Q: A tyrosine sits on a strand of the target, a thioredoxin-like fold domain-containing protein from Archaea, with acidic and basic residues nearby. The binder is an antibody Fv, numbered sequentially along each chain.

The target sequence is MPPTEIKLVKELGYERIECTCGMAVLSKDPTPEITATVKKIAVEEGAKFSIIDTSVHPEVIKKYNIRELPAVIIGKNTYSIDENILRSAIRKEKA

The starting Fv is VH: EVQLVESGGGLVQPGGSLRLSCAASGFYIKFQNMHWVRQAPGQGLEWVAYISAARYSTSYADSVKGRFTISADTSKNTAYLQMNSLRAEDTAVYYCARTVIITTPDKPRYLLHYWGQGTLVTVSS VL: DIQMTQSPSSLSASVGDRVTITCRASQSIGNDLAWYQQKPGKAPKLLIYSASTLQSGVPSRFSGSRSGTDFTLTISSLQPEDFATYYCQQYDSSGYTLTFGQGTKVEIK

Predicted complex (target, then binder):
């Protein structure tokens, strides 16, 4: 079985950085406390964690019918950030 | 900690207006759906309205359409219920609530998990 | 709109009793049903969602089940803190209103 994947969908900010090679753009997480919370849950439940930035991938909103951000994709569904609901959803997906 | 605090209730005459406030803490209303649910004295719960501040989407119960307006000020992290043309049957404790959302590919599902303490609105001559 | 018919409207029971409350939807809503507990002067508290999934922190004496459009909340051994009013709520949100049942008041016998 492939490992269960948890995808945190949110809108990230960007920071322009000048370097000797020219101009670079880095993603900046405006809500790192939410990211840390979801990542902790994923690690504790044995799931892979990733972030989908809606500024880069706006198509994900329509694909998953996302009505609120931030949201968490687990399997085919999305969820609000609530520890008990996320843990229950991960466990159901692994079963 | 998620907290919701309602205010703005009081006594108002029929035909009058009142604005309720719901101050949120522990989360950003910009990213959530907010609801109003009311409970008339000695009666059950009645859903009133919701707003998604992120999508500027609103919905209302038939009993309040055209008279009530739900809104949000994301800079103050506060939702509002503007109640116009008030009637005696609008007398109730008004709760604000935040959902936890479970969305399948076909539709969203809204769970009213977080509730405020309520604010009493009395419409009486 | 989807109507939720809850029964009984009230019941009297003793500590330790098994209590059953039913809620009937006017049309199929799948498992899109929640149960709430409300004590006097307090806001409602979510007990069960998706018909049978217990919310965290809710005692295991609470359980929910579905048979078609009939939904049941069961308290296996009633405790003093369980005397309250219970509401079902459908949340099949195809762009329409959310509706609650009329409530069931559980009183001490």
């Amino acid at each position: 079985m492939p490992p269960t994947e948890i995808k945190l969908v949110k809108e990230l900010g960007y920071e322009r950085i000048e370097c000797t090679c020219g101009m670079a753009v880095l993603s900046k997480d405006p809500t790192p406390e939410i990211t840390a919370t979801v990542k902790k849950i994923a690690v504790e439940e044995g799931a892979k964690f990733s972030i989908i930035d809606t500024s880069v991938h706006p198509e994900v909103i329509k694909k998953y019918n996302i009505r609120e951000l931030p949201a968490v994709i687990i399997g085919k569904n999305t969820y609000s950030i609530d520890e008990n609901i996320l843990r229950s959803a991960i466990r159901k997906e692994k079963a | 900690e998620v907290q919701l605090v309602e205010s703005g209730g009081g006594l108002v005459q029929p035909g009058g207006s009142l604005r309720l406030s719901c101050a949120a803490s522990g989360f950003y209303i910009k990213f959530q759906n907010m609801h109003w649910v009311r409970q008339a004295p000695g009666q059950g719960l009645e859903w009133v309205a919701y707003i998604s501040a992120a999508r500027y989407s609103t919905s209302y119960a038939d009993s309040v359409k055209g008279r009530f307006t739900i809104s949000a000020d994301t800079s103050k992290n506060t939702a509002y219920l503007q109640m116009n043309s008030l009637r005696a049957e609008d007398t109730a404790v008004y709760y604000c609530a935040r959902t936890v959302i479970i969305t399948t590919p076909d539709k969203p599902r809204y769970l009213l998990h977080y509730w405020g303490q309520g604010t009493l609105v009395t419409v009486s001559s | 709109d989807i109507q939720m018919t809850q029964s009984p409207s009230s019941l009297s029971a003793s500590v330790g009793d098994r209590v059953t409350i039913t809620c009937r939807a006017s049309q199929s809503i799948g498992n899109d049903l929640a149960w709430y507990q409300q004590k006097p002067g307090k806001a409602p508290k979510l007990l069960i969602y998706s018909a049978s999934t217990l919310q965290s922190g809710v005692p295991s004496r609470f359980s929910g089940s579905r048979s078609g459009t009939d939904f049941t909340l069961t308290i296996s051994s009633l405790q003093p803190e369980d005397f309250a009013t219970y509401y079902c709520q459908q949340y099949d949100s195809s762009g329409y209103t959310l509706t609650f049942g009329q409530g069931t008041k559980v009183e001490i016998k």

What kind of evidence is there?

A: Every structure and outcome here is computed, and none comes from a binding experiment. The starting Fv has no reliable modelled position on the target.

Q: What does light-chain Q55L+S93D do?

A: It is predicted to improve binding and becomes the parent. The Fv now settles into a pose, with light-chain L55 in CDR-L2 resting against the target's helical N84 and I85. D93, in CDR-L3, finds no lasting partner. A leucine covering a partly nonpolar patch is the likelier explanation, though this mutant cannot separate the two mutations.

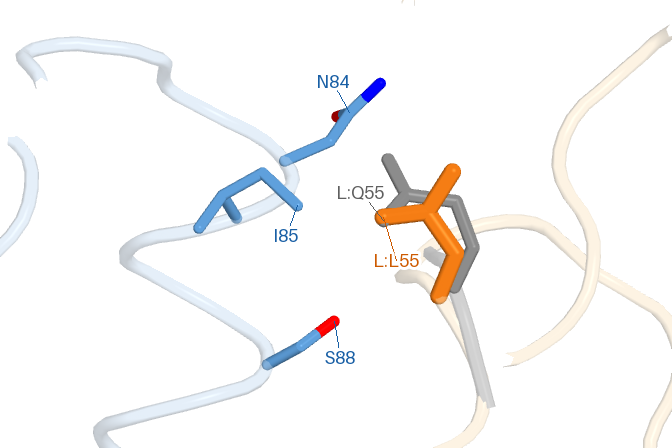
Light-chain Q55L by target N84, I85 and S88, with the earlier binder overlaid on the new pose; old side chains are gray, new ones orange and target residues blue. The close-ups each come from a single predicted structure, whose polar contacts are dashed; only those that persist from model to model count as bonds in the text.

Q: And heavy-chain P108V, in CDR-H3?

A: This ranks better and is kept. Valine leans on target R67 just as proline does, but other hydrogen bonds appear: heavy-chain T103 reaches target T78 and the Y64 backbone, and the heavy-chain T104 backbone reaches target N65. Removing proline's rigid ring may let the loop settle more closely.

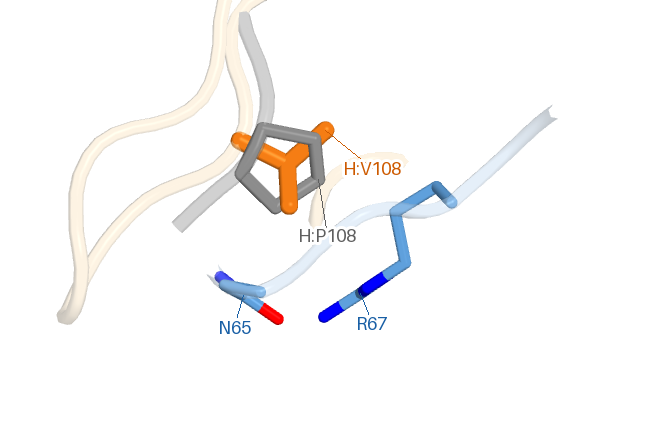
Heavy-chain P108V with target N65 and R67.

Q: How does heavy-chain I101E fare?

A: It is expected to be a far weaker binder. In the parent, this CDR-H3 isoleucine lies against target E68 while its backbone hydrogen-bonds to target S80. The mutant has no dependable pose, plausibly because glutamate puts a negative charge beside another.

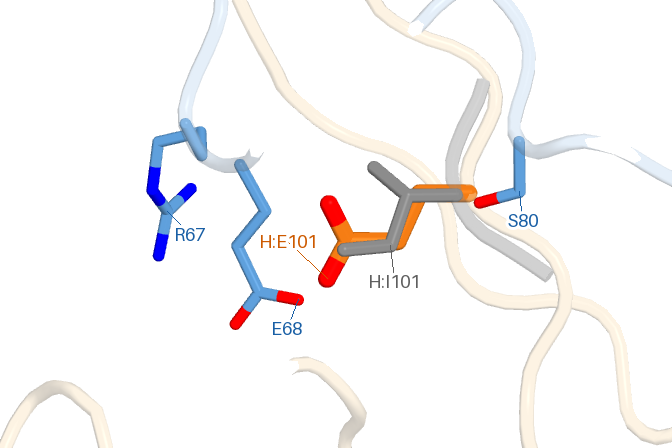
Heavy-chain I101E with target R67, E68 and S80.

Q: What about heavy-chain F31W+V100Y+T103V?

A: The combination is computed to be strongly unfavorable, and the pose is lost. In the parent's heavy chain, F31 in CDR-H1 only grazes target E68 and L69, V100 nestles among target S80, D82 and I85, and T103 hydrogen-bonds to target Y64, N65 and T78. Tyrosine may be too large at 100, and valine lacks threonine's hydroxyl, but no single mutation can be blamed.

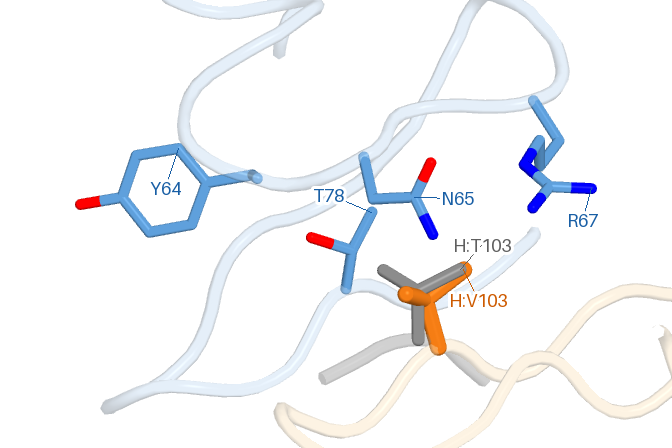
Heavy-chain T103V with target Y64, N65, R67 and T78.

Q: And heavy-chain I101A+I102D?

A: It ranks far worse, with no settled pose. The parent's isoleucines cover target E68 and the strand tyrosine, Y79, respectively. Alanine shortens one contact and aspartate brings charge to the other, so lost nonpolar contact is a reasonable inference.

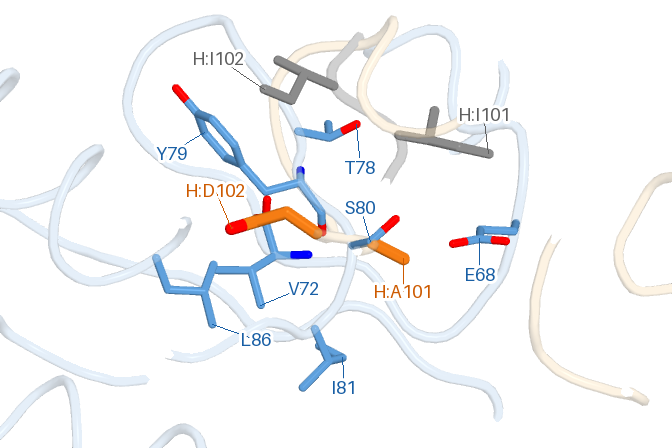
Heavy-chain I101A+I102D overlaid on the parent's pose, with target residues including E68, Y79 and S80.

Q: What happens with heavy-chain D106I?

A: It is predicted to impair binding. Either side chain at this CDR-H3 position merely brushes target N65. Farther away, light-chain Y49 loses target S88 and light-chain T53 loses its hydrogen bond to target K92. The local contacts do not explain this.

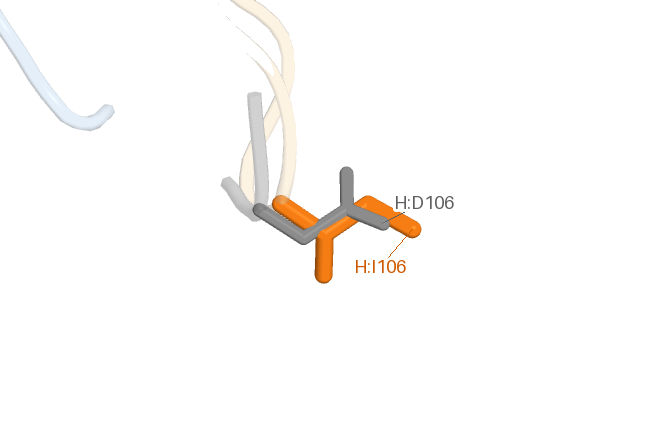
Heavy-chain D106I, with no target residue near enough to draw.

Q: And light-chain L55N?

A: The mutant ranks worse. Asparagine gives up leucine's hold on target N84 and I85. Heavy-chain F31 gains target I34, but hydrogen bonds from heavy-chain N33 to target E68 and heavy-chain H113 to target D82 vanish, as does light-chain Y49's contact with target S88. This single mutation suggests that a nonpolar side chain at 55 steadies the wider interface.

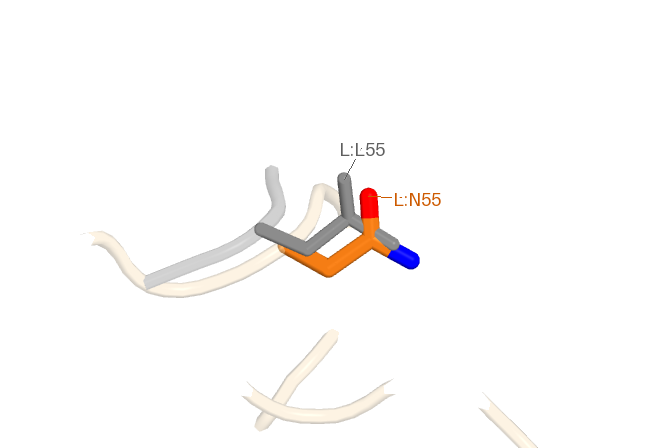
Light-chain L55N, with the parent overlaid on the new pose and no target residue near enough to draw.

Q: What does light-chain Y49H do?

A: It is computed to be unfavorable. This framework tyrosine lies across target I85 and S88, whereas histidine only skims I85. The backbones of light-chain L54 and S56 also lose their hydrogen bonds to S88. The larger ring probably helps seat CDR-L2 against the helix.

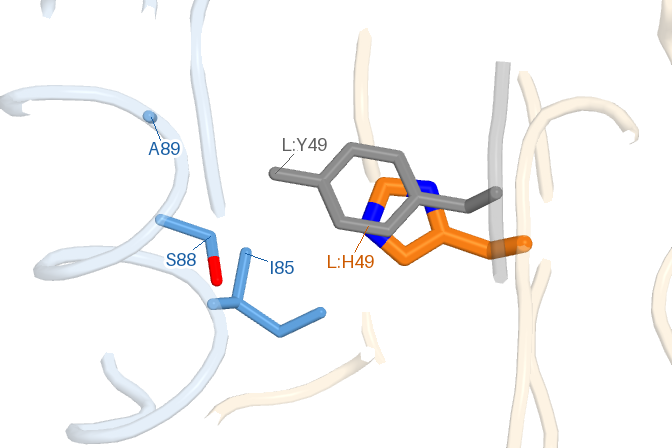
Light-chain Y49H with target I85, S88 and A89.

Q: How about heavy-chain I102V with light-chain S50N+L54R?

A: Together they are predicted to impair binding severely, leaving no reliable pose. In the parent, heavy-chain I102 touches target Y79, light-chain S50 grazes target K92, and the light-chain L54 backbone bonds to target S88. Valine may reach Y79 less well, or arginine may suit this basic helix poorly; the causes cannot be separated.

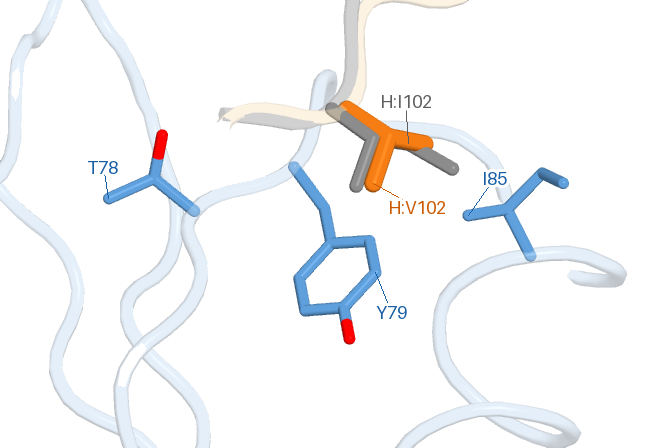
Heavy-chain I102V with target T78, Y79 and I85.

Q: And heavy-chain T104N?

A: This is expected to be a stronger binder, and it becomes the parent. The backbone hydrogen bond to target N65 persists, and heavy-chain I102 adds a contact with target N77. Asparagine makes no new contact itself, so it may act through the shape of CDR-H3.

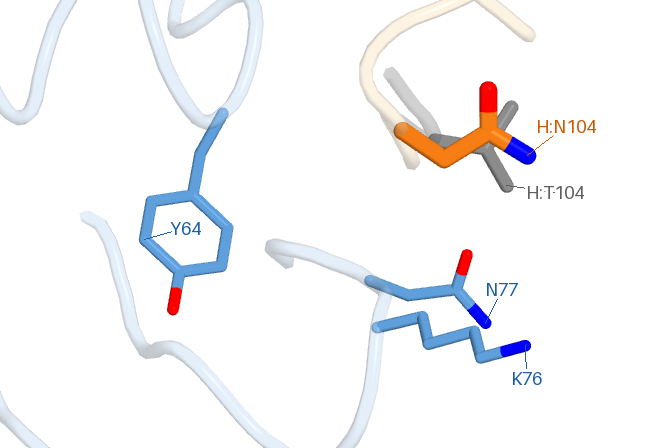
Heavy-chain T104N with target Y64, K76 and N77.

Q: What comes of heavy-chain F31N+Q32Y+H113S?

A: It ranks better, and all three are carried forward. In CDR-H1, F31 and Q32 only skim target E68. Their replacements engage more: N31 hydrogen-bonds to target E33 and touches I34, while Y32 rests on target I81. Heavy-chain Y28 also meets E33. In CDR-H3, S113 keeps histidine's hydrogen bond to target D82 but sheds its packing against D82 and N84. The bond from light-chain S56 to target N84 goes, as does heavy-chain I102's contact with target N77. A better-engaged CDR-H1 may outweigh these losses.

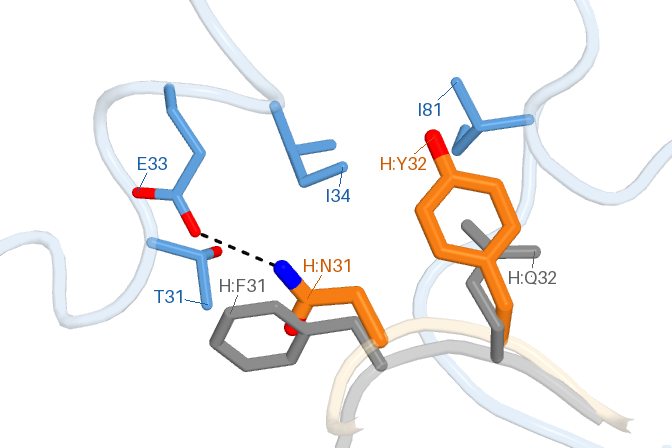
Heavy-chain F31N+Q32Y with target T31, E33, I34 and I81, the earlier binder overlaid on the new pose.

Q: And heavy-chain I101T?

A: It is computed to be unfavorable. Threonine keeps the backbone bonds to target S80 and trades packing against target E68 for a hydrogen bond to it. Heavy-chain I102 regains target N77, while heavy-chain Y28 loses target E33. Taken with the glutamate and alanine mutants, this suggests that nonpolar bulk at 101 is worth more than an extra polar bond.

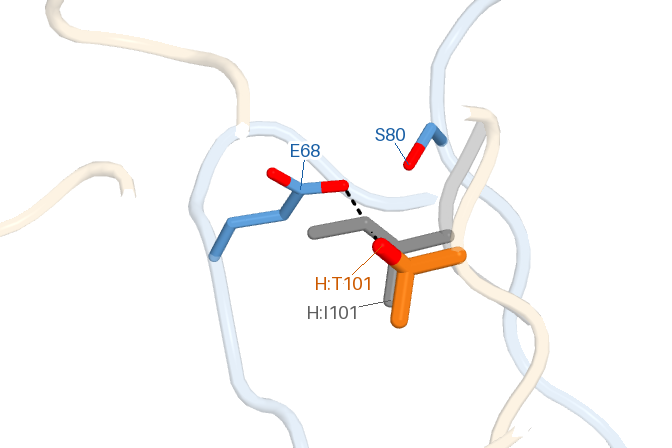
Heavy-chain I101T with target E68 and S80.

Q: What about heavy-chain Y28D+T103S?

A: The pair ranks worse. Aspartate loses tyrosine's contact with target E33, which may repel it. Serine keeps the bonds to the target's N65 and T78 backbones, but loses the Y64 bond, the other T78 bond and the packing against N65. New contacts from heavy-chain A53 and I102 and light-chain S56 apparently do not compensate.

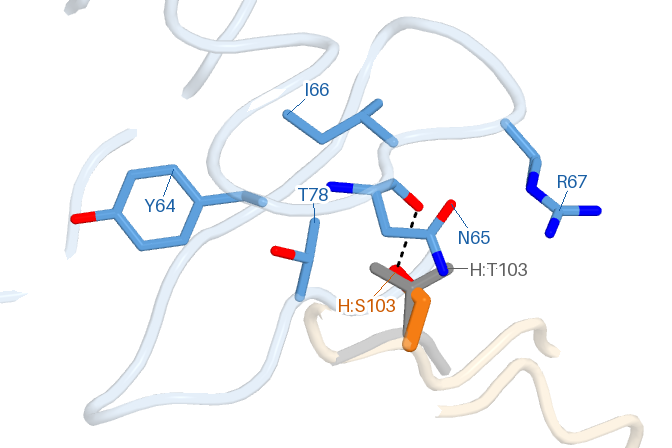
Heavy-chain T103S with target Y64, N65, I66, R67 and T78.

Q: And heavy-chain N33S+Y110Q with light-chain T53I?

A: This mutant is predicted to improve binding and becomes the parent. Heavy-chain S33 hydrogen-bonds to target E68, which N33 only brushes in the preceding parent. Light-chain I53 replaces threonine's hydrogen bond to target K92 with packing, plausibly along the lysine's hydrocarbon stem. Heavy-chain 110 has no lasting contact either way. The heavy-chain A53 backbone also bonds to E68, and light-chain S56 meets target R87. The credit belongs to the set.

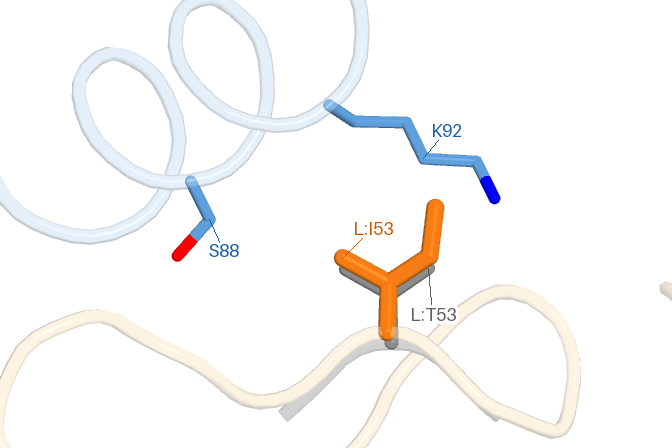
Light-chain T53I with target S88 and K92.

Q: What does heavy-chain T103S+V108A with light-chain I53T do?

A: It ranks about the same, so the parent stays. Heavy-chain S103 loses the target Y64 bond and N65 packing, but here keeps both T78 bonds. Heavy-chain A108 still touches target R67, and light-chain T53 again bonds to target K92. R67 gains a contact from heavy-chain I101 and a salt bridge from light-chain D93, while light-chain S56 exchanges target R87 for a bond to R91. Gains and losses may cancel, and serine at 103 appears tolerable in this setting.

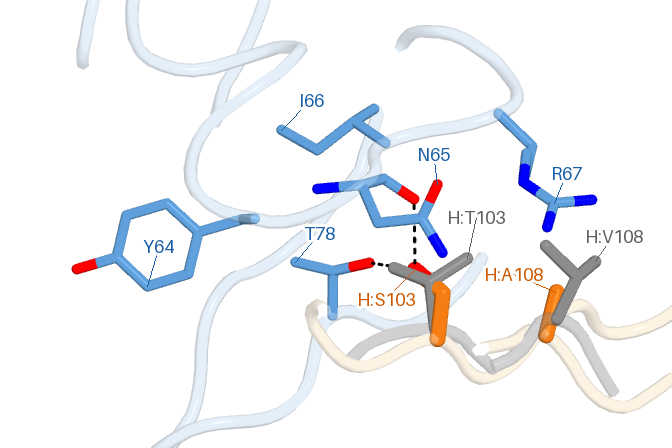
Heavy-chain T103S+V108A with target Y64, N65, I66, R67 and T78.

Q: And heavy-chain Y32W+T103I+Y114P?

A: It is expected to be a much weaker binder. W32 touches target S80 and I81 but lacks the hydrogen bond that the parent's Y32 makes to the I81 backbone. I103 lies against target N65, I66 and R67, keeping only its backbone bond to T78. P114 loses a faint contact with target D82 and N84, and heavy-chain N104 switches its bond from target N65 to N77. Losing the hydroxyls may be costly, although proline could also distort CDR-H3.

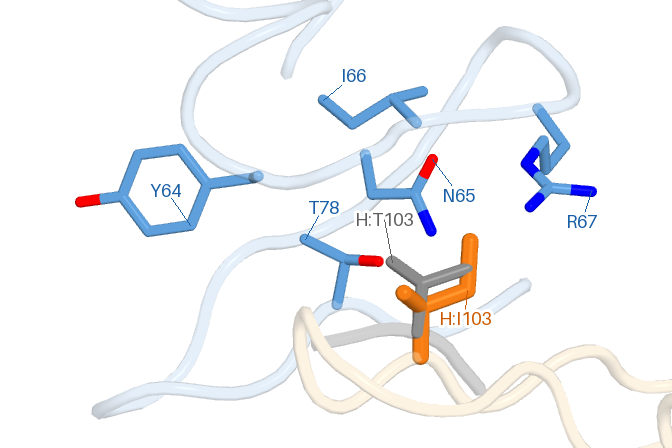
Heavy-chain T103I with target Y64, N65, I66, R67 and T78.

Q: Which design comes out best overall?

A: The current parent, which ranks far better than the start and has a confidently predicted interface. It carries heavy-chain F31N+Q32Y+N33S+T104N+P108V+Y110Q+H113S and light-chain T53I+Q55L+S93D.

Its sequence is VH: EVQLVESGGGLVQPGGSLRLSCAASGFYIKNYSMHWVRQAPGQGLEWVAYISAARYSTSYADSVKGRFTISADTSKNTAYLQMNSLRAEDTAVYYCARTVIITNPDKVRQLLSYWGQGTLVTVSS VL: DIQMTQSPSSLSASVGDRVTITCRASQSIGNDLAWYQQKPGKAPKLLIYSASILLSGVPSRFSGSRSGTDFTLTISSLQPEDFATYYCQQYDDSGYTLTFGQGTKVEIK

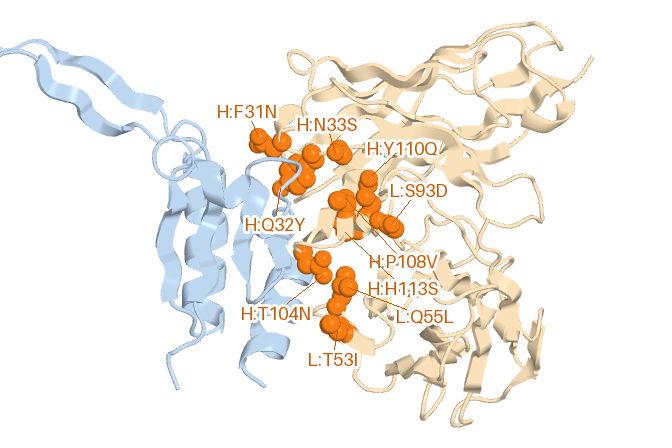
The whole final complex, with the target pale blue, the binder pale orange and side chains that differ from the start as orange spheres.

Q: What does this target want from a binder?

A: The predictions favor a CDR-H3 whose backbone pairs with target T78 and S80. In the heavy chain, that goes with compact V100, nonpolar I101 and I102 against target E68 and Y79, and a small hydroxyl side chain at 103, with threonine making the fuller set of contacts. N104 and V108 are each favored, perhaps for loop shape.

The target's acidic residues take polar partners: heavy-chain S33 for E68, and heavy-chain R98 and S113 for D82. Heavy-chain Y28 and Y32 cover target E33 and I81, while N31 ends up against target P70. On the target helix from N84 to K92, the predictions favor light-chain Y49 and L55, with backbone bonds from CDR-L2 to S88.

They disfavor acidic or polar replacements at heavy-chain 101, isoleucine at heavy-chain 106, and smaller or more polar residues at light-chain 49 and 55. On the weaker evidence of combined mutations, they also argue against aspartate at heavy-chain 28 or 102 and against removing the hydroxyl at heavy-chain 103.